Student: The binder covers a patch of helices and neighbouring loops on a bacterial Stage 0 sporulation protein A homolog, where hydrophobic side chains lie beside charged ones.

The target sequence is: MDSKILLAEDEAKIRQLVSSYLVREGFKVIEAADGQQAVDRFEDNEDVVLVMLDVMMPRKDGFDACREIREKSDVPILMLTARDAEQDEVTGFRMGADEYISKPFSPTILVTRVKNLLKRTAANDMSDVQVGGVKILYRERAVTVDGRRIVTTPKEFDLLYYLLKNVNIALTRDQIICTVWEMDYSGDDRTVDTHIKCLRAKLGPYAKCIITVRKVGYKFEWLE

The starting minibinder, 63 residues long, is: SHVAPRDIDRFWYLIQTGNPDETARFFYQLERKYGEDDDIRFLRMLLRNFLRLEAKERARAAQ

Predicted starting complex, target first:
């Protein structure tokens, strides 16, 4: 299937890297070098199934392009952002972005996020998930346990969301790192273990649902 | 795919953050490790494009 992805990135080496890999994965890619081109080419191509926007672009930045496209469409929008840009993530979600990838990123993370966005648009409300008494209000970035709000860090939130979205499926430490931490290839696998420990401390009676799968990773188990 | 995902991820990382010499050296290590296959041919194309674009940027910066 040759689904069309609009890619807006002003840095030619990153644009060609991403475009080449998406084409290898079977997508058609429409390229834009700035935010105005992104908006114009989106309007010219009504069959675009996903938009990727760099935040920092000349003339019209990624936030402005995101807002303009969102005013006209529910198309999945994935933002490419600089490392340590937590404020850009908050701003992007307010402008209507569906997901973020931090630079530098990997093809594993890129393809996973693209495919998940396409699947979520077709199958799920991308806002909320609930498993047992654990509920995530995605756009509010809020977590409740049996109706009581708990406080999580951004990474704890993302990790819990990933586990709940994949209930009863064992996720490897590499899958978790690639999805939740995205781009730190020198990252320590023990970062995952530490965040799991923190989540268990916060989930009350549901702490036992986070299962360590020996030599594999972790799963959130909910039976019956 | 024959090239390990970890090696592909490192190659991507080097293109995004590394210098041309380091990226090329890592590619040649991958070429020796895996030999010729579709993954290596794809990575070679990416390296060639990266090196071409980096040379253009260096030429502009020197002016």

How are its variants judged?

Tutor: Every structure and every effect on binding is a computed prediction, not a measurement. Each variant is made from the best design so far, the working design, and compared with it.

Student: In binder helix 3, Arg52 grazes target Gln16, and Leu53 rests against target Ala12, Lys13 and Gln16. Would R52D/L53M be expected to raise or lower binding?

Tutor: Neither; it is predicted to leave binding about unchanged, so the pair is not kept. Asp52 makes no lasting contact, while Met53 covers the same three residues, apparently an adequate hydrophobic substitute for leucine.

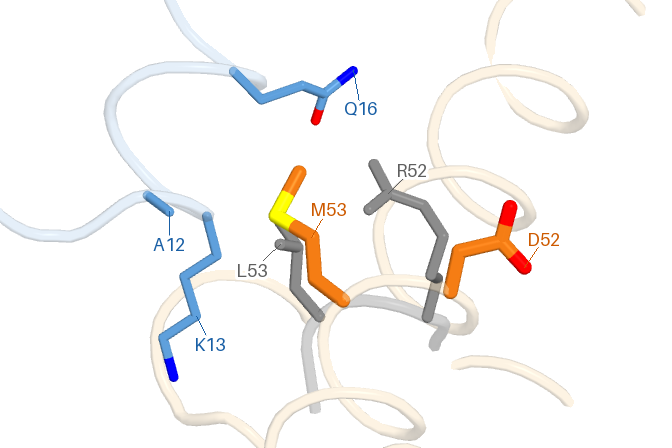
R52D/L53M beside target Ala12, Lys13 and Gln16, with old side chains gray, new ones orange and target residues blue. Each close-up shows one of several predicted models, with close polar atoms joined by dashes; the description keeps to bonds found in a majority of the models.

Student: On that helix, Met45 brushes target Ser20 and Phe50 lies against target Lys13. Does M45I/F50H reduce the computed affinity?

Tutor: Yes, it reduces predicted affinity. No reliable bound arrangement emerges, so contacts cannot explain why. Histidine may cover the lysine's hydrocarbon stem less well, or isoleucine may suit the helix less.

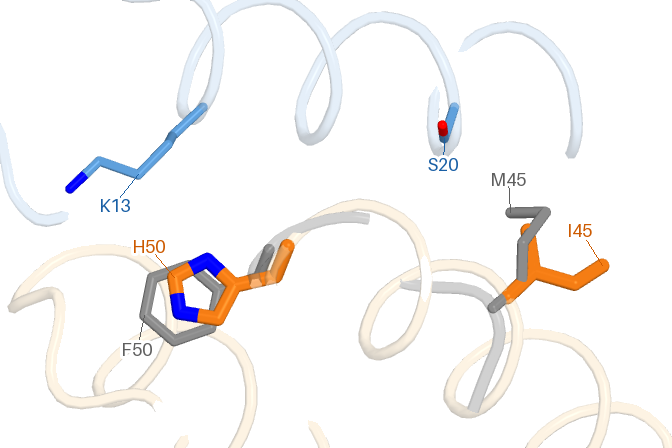
M45I/F50H with target Lys13 and Ser20.

Student: Is M45R/L53Y, replacing that methionine and the leucine over target Ala12, Lys13 and Gln16, expected to let the binder engage more strongly?

Tutor: No, less strongly, by prediction. The binder's placement is uncertain. Tyrosine's bulk or arginine's charge could be responsible, and both variants lacking Met45 fare worse.

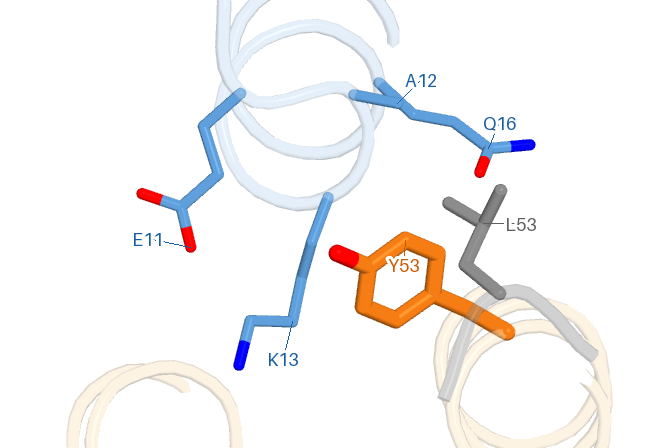
L53Y with target Glu11, Ala12, Lys13 and Gln16.

Student: In binder helix 1, Asp9 touches target Ser106 and hydrogen-bonds to Thr108. Binder Gln16 meets target Ile14 and Pro104 and hydrogen-bonds to the Phe105 backbone. Does D9S/Q16M give better modelled affinity?

Tutor: Yes, far better predicted affinity, and this becomes the working design. Ser9 only skims the target, while Met16 nestles against target Ile14, Lys103, Pro104 and Phe105. Methionine may suit that largely nonpolar hollow, or removing aspartate may spare the cost of partly burying a charge.

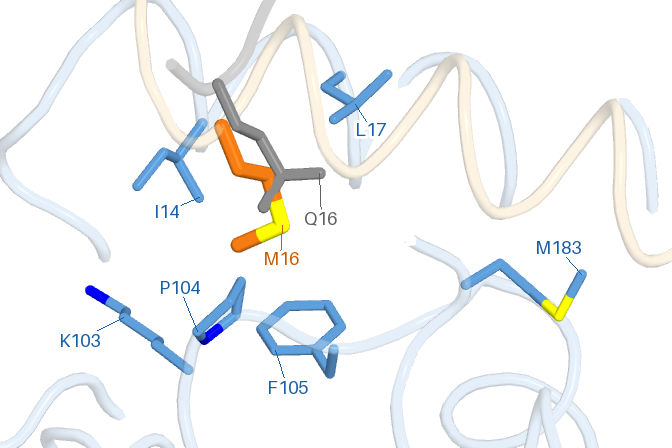
Q16M with target Ile14, Leu17, Lys103, Pro104, Phe105 and Met183.

Student: Glu54, in binder helix 3, forms a salt bridge with target Lys13. Is E54D predicted to raise or lower binding?

Tutor: Most likely neither, so Glu54 stays. Asp54 holds the bridge and presses against the lysine, and binder Ile8 gains contact with target Tyr21. The shorter acid seems to reach well enough.

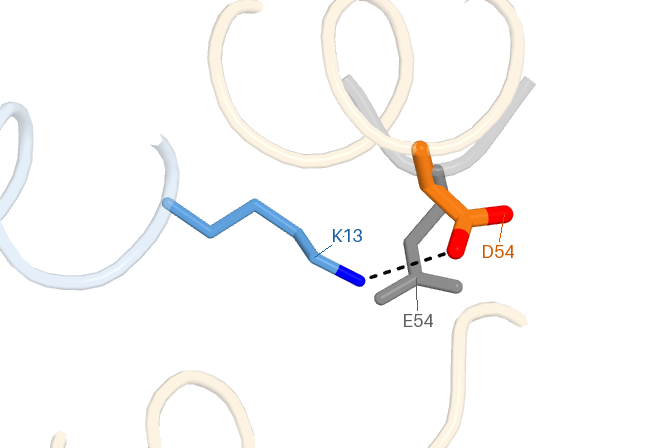
E54D with target Lys13.

Student: Binder Tyr13, in helix 1, leans on target Pro104 and Asp184, while binder Asp39, in helix 3, pairs with target Arg24. Is Y13H/D39S expected to reduce affinity?

Tutor: Yes, predicted affinity falls sharply. There is no dependable pose to inspect, but serine cannot form the salt bridge and histidine offers a smaller ring to the proline. Either loss could matter.

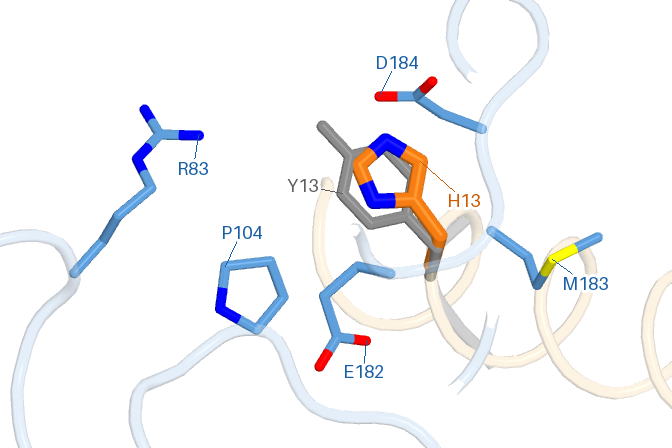
Y13H, laid onto the earlier design's pose, with target Arg83, Pro104, Glu182, Met183 and Asp184.

Student: Trp12, in binder helix 1, sits among target Leu17, Val18, Tyr21, Phe105, Ser106, Pro107 and Leu110. Phe42, in binder helix 3, covers target Ser20, Tyr21 and Arg24. Will W12Y/F42Y make the modelled binder engage more strongly?

Tutor: No, far less strongly in the prediction, with no trustworthy placement. Both substitutions bring a hydroxyl to a packed surface, where shedding its water may be costly.

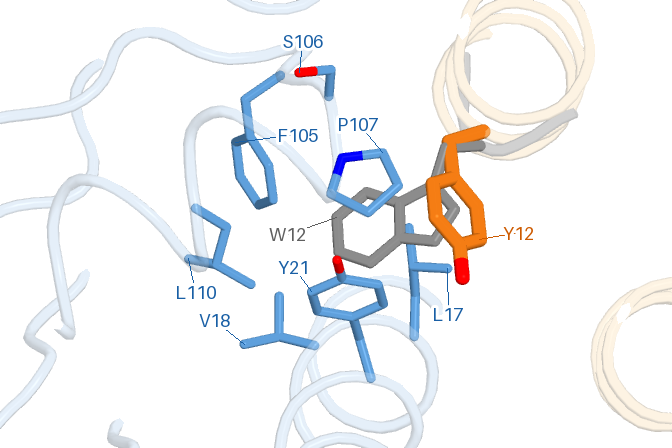
W12Y with target Leu17, Val18, Tyr21, Phe105, Ser106, Pro107 and Leu110.

Student: Would D39Q alone, changing the binder's salt-bridge partner for target Arg24, be expected to raise or lower binding?

Tutor: Lower it greatly, most likely. Gln39 hardly reaches the arginine, and binder Met16 shifts from target Lys103 to Leu17. A neutral amide appears to be no replacement for the negative charge.

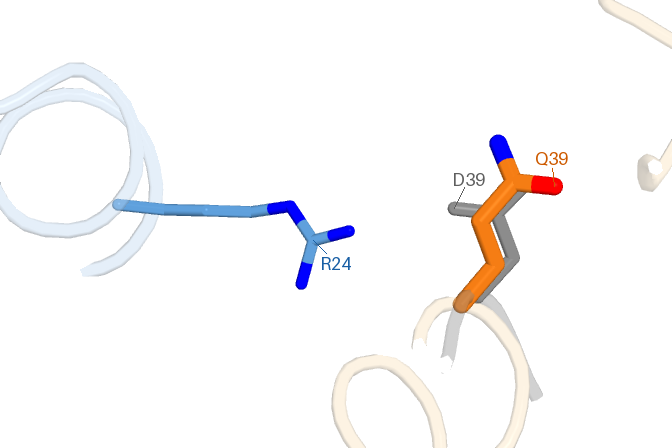
D39Q with target Arg24.

Student: Gly18, in a binder loop, lightly touches target Lys13, and Lys56, in binder helix 3, has no stable contact. Is G18D/K56E predicted to give better affinity?

Tutor: Yes, better computed affinity, and both are carried forward. Asp18 forms a salt bridge with target Lys13, and binder Tyr13 picks up target Met183. The bridge is a plausible cause, though Glu56, still without a steady partner, could help by making the binder more negative.

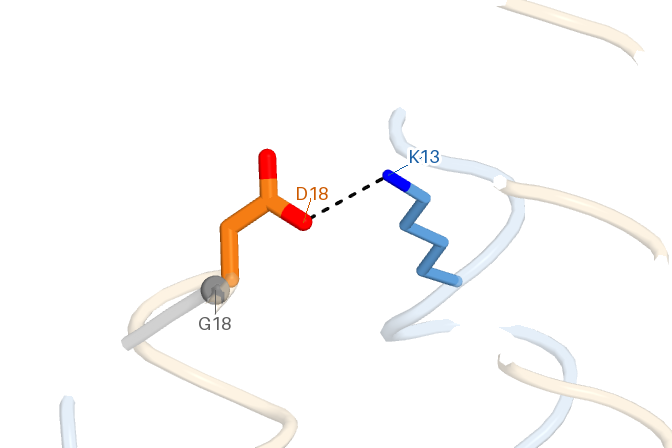
G18D with target Lys13.

Student: Binder Leu53 spans target Ala12, Lys13 and Gln16, and binder Glu57, one turn along, bridges to that lysine. Does L53V/E57T reduce the modelled affinity?

Tutor: Yes, a large drop is predicted. Val53 misses target Gln16, Thr57 has no lasting contact, and binder Asp18 loses its salt bridge too. Shorter reach and lost charge pairing probably contribute, and both new residues are beta-branched, which helices tend to disfavor.

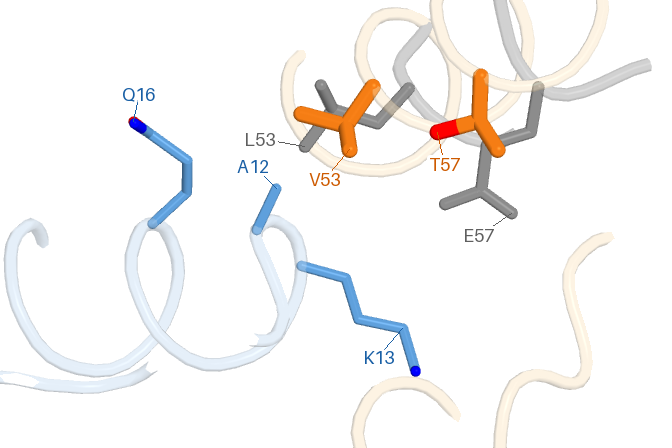
L53V/E57T with target Ala12, Lys13 and Gln16.

Student: Will F42I, replacing the binder's ring over target Ser20, Tyr21 and Arg24, strengthen the predicted engagement?

Tutor: No, it is expected to be much weaker. Ile42 retains target Tyr21 and Arg24 but loses Ser20, and binder Glu54 and Glu57 lose their bridges to target Lys13. The broad, flat ring may help seat all of helix 3.

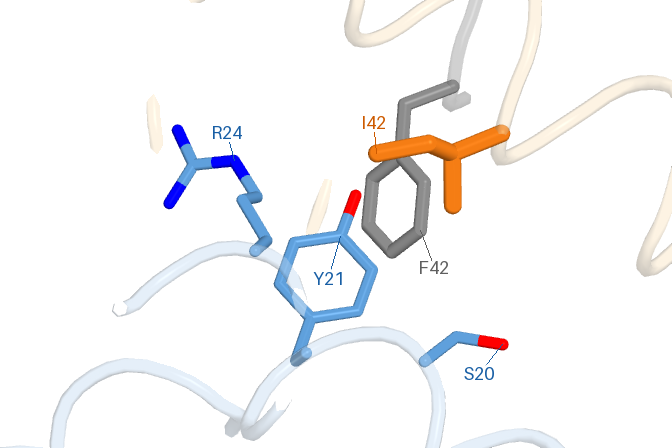
F42I with target Ser20, Tyr21 and Arg24.

Student: Binder Trp12 occupies the pocket around target Leu17, Tyr21 and Phe105, with binder Met16 against target Pro104 and Phe105. Does W12D/M16Y give better computed affinity?

Tutor: No, far poorer predicted affinity. Asp12 hydrogen-bonds to target Tyr21, Ser106 and Thr108, and Tyr16 to the target's Phe105 backbone. Yet position 12 no longer touches target Leu17, Val18, Phe105 or Leu110. The new hydrogen bonds probably cannot repay that lost hydrophobic burial.

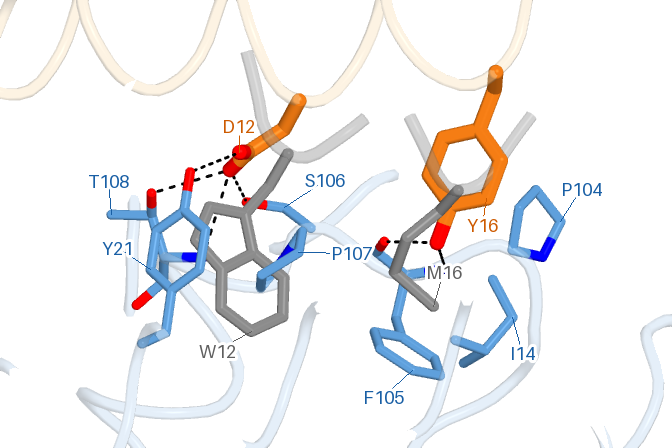
W12D/M16Y with target Ile14, Tyr21, Pro104, Phe105, Ser106, Pro107 and Thr108.

Student: Binder Asp39 and Phe42 both meet target Arg24, one by charge and one by packing. Would D39F/F42Y be expected to raise or lower binding?

Tutor: Lower it considerably, most likely. Phe39 lies against the arginine, binder Asp38 takes up a salt bridge with it, and Tyr42 hydrogen-bonds to target Ser20 and the Tyr21 backbone. These apparently do not compensate. Every replacement of Asp39 accompanies a large decline, but so does every replacement of Phe42, so either could be responsible.

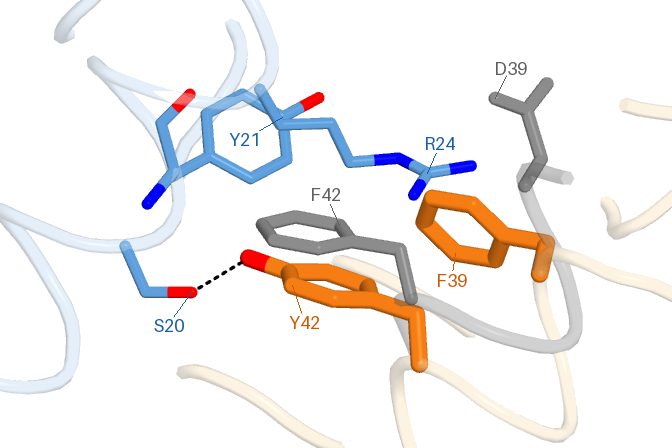
D39F/F42Y with target Ser20, Tyr21 and Arg24.

Student: With G18D/K56E in place, binder Glu54 both rests on target Lys13 and bridges to it. Does E54D reduce the computed affinity in this setting?

Tutor: No, it raises predicted affinity and joins the working design. Asp54 preserves both interactions, and binder Leu46 gains target Tyr21. The contacts do not clearly explain why this substitution is neutral earlier; perhaps the shorter acid fits better once binder Asp18 shares the lysine.

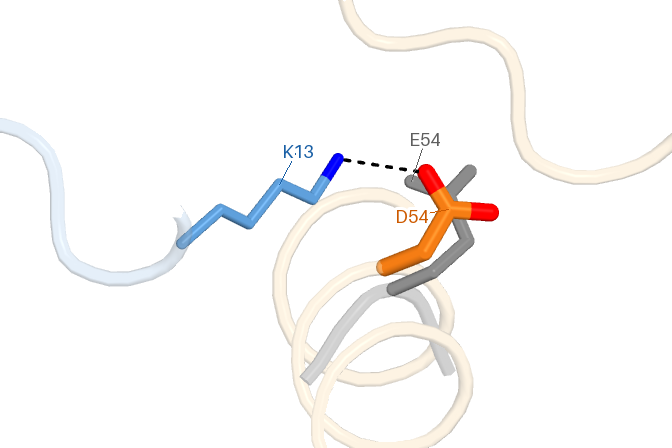
E54D with target Lys13.

Student: Binder Met16 touches target Ile14, Lys103, Pro104 and Phe105. Is M16Q, restoring glutamine, expected to let the binder engage more strongly?

Tutor: No, about as strongly, as modelled, so methionine stays. Binder Gln16 keeps target Pro104 and hydrogen-bonds to the Phe105 backbone, possibly offsetting the lost packing. This suggests that D9S matters in the large gain from D9S/Q16M, although it is never tested alone and the background now differs.

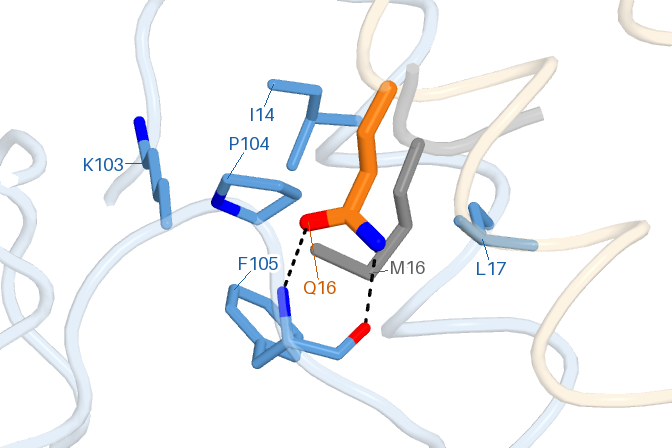
M16Q with target Ile14, Leu17, Lys103, Pro104 and Phe105.

Student: Binder Trp12 fills its pocket and here hydrogen-bonds to the target's Phe105 backbone, while binder Phe50 lies on target Lys13. Does W12F/F50Y give better modelled affinity?

Tutor: No, about equal predicted affinity, and neither is kept. Phe12 lacks the hydrogen bond and covers less, but retains target Leu17, Tyr21, Phe105 and Pro107. Tyr50 stays against the lysine. A nonpolar ring seems to supply most of what the pocket needs.

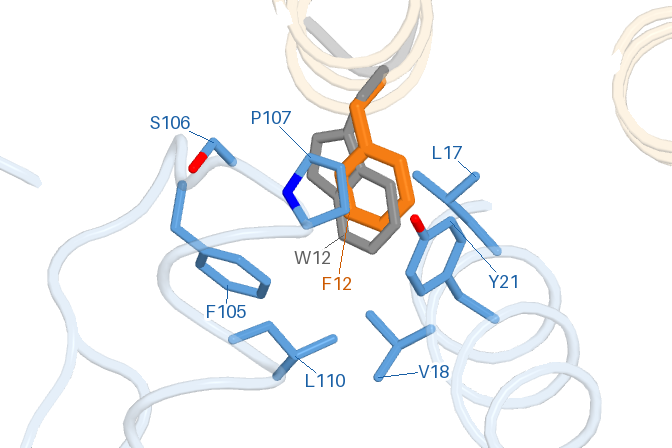
W12F with target Leu17, Val18, Tyr21, Phe105, Ser106, Pro107 and Leu110.

Student: Which design comes out best overall?

Tutor: The one carrying D9S/Q16M/G18D/E54D/K56E, predicted to bind far better than the start.

Its sequence is: SHVAPRDISRFWYLIMTDNPDETARFFYQLERKYGEDDDIRFLRMLLRNFLRLDAEERARAAQ

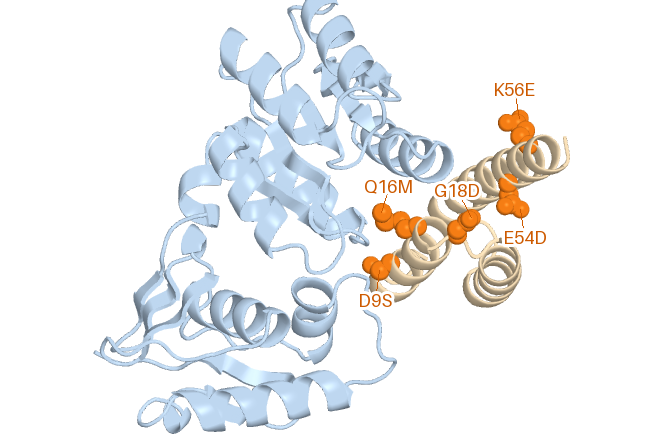
The final complex, with the target pale blue, the binder pale orange and side chains that differ from the start as orange spheres.

Student: What does this target want from a binder?

Tutor: The predictions favor an aromatic core flanked by acids. Binder position 12 takes tryptophan, or apparently phenylalanine, in the pocket around target Leu17, Tyr21 and Phe105. Binder Phe42 covers target Ser20, Tyr21 and Arg24, while binder Asp39 pairs with that arginine; single substitutions support these two most directly.

Around target Lys13, the predictions favor acids at binder positions 18, 54 and 57, with phenylalanine or tyrosine at 50 and leucine or methionine at 53. Along the target's Pro104 loop, the favored binder has serine at 9, tyrosine at 13 and either methionine or glutamine at 16, though much of this rests on paired substitutions.

The predictions argue against removing the acids that face target Lys13 and Arg24, putting beta-branched side chains at binder positions 42 or 53, and trading the core's hydrophobic packing for hydrogen bonds.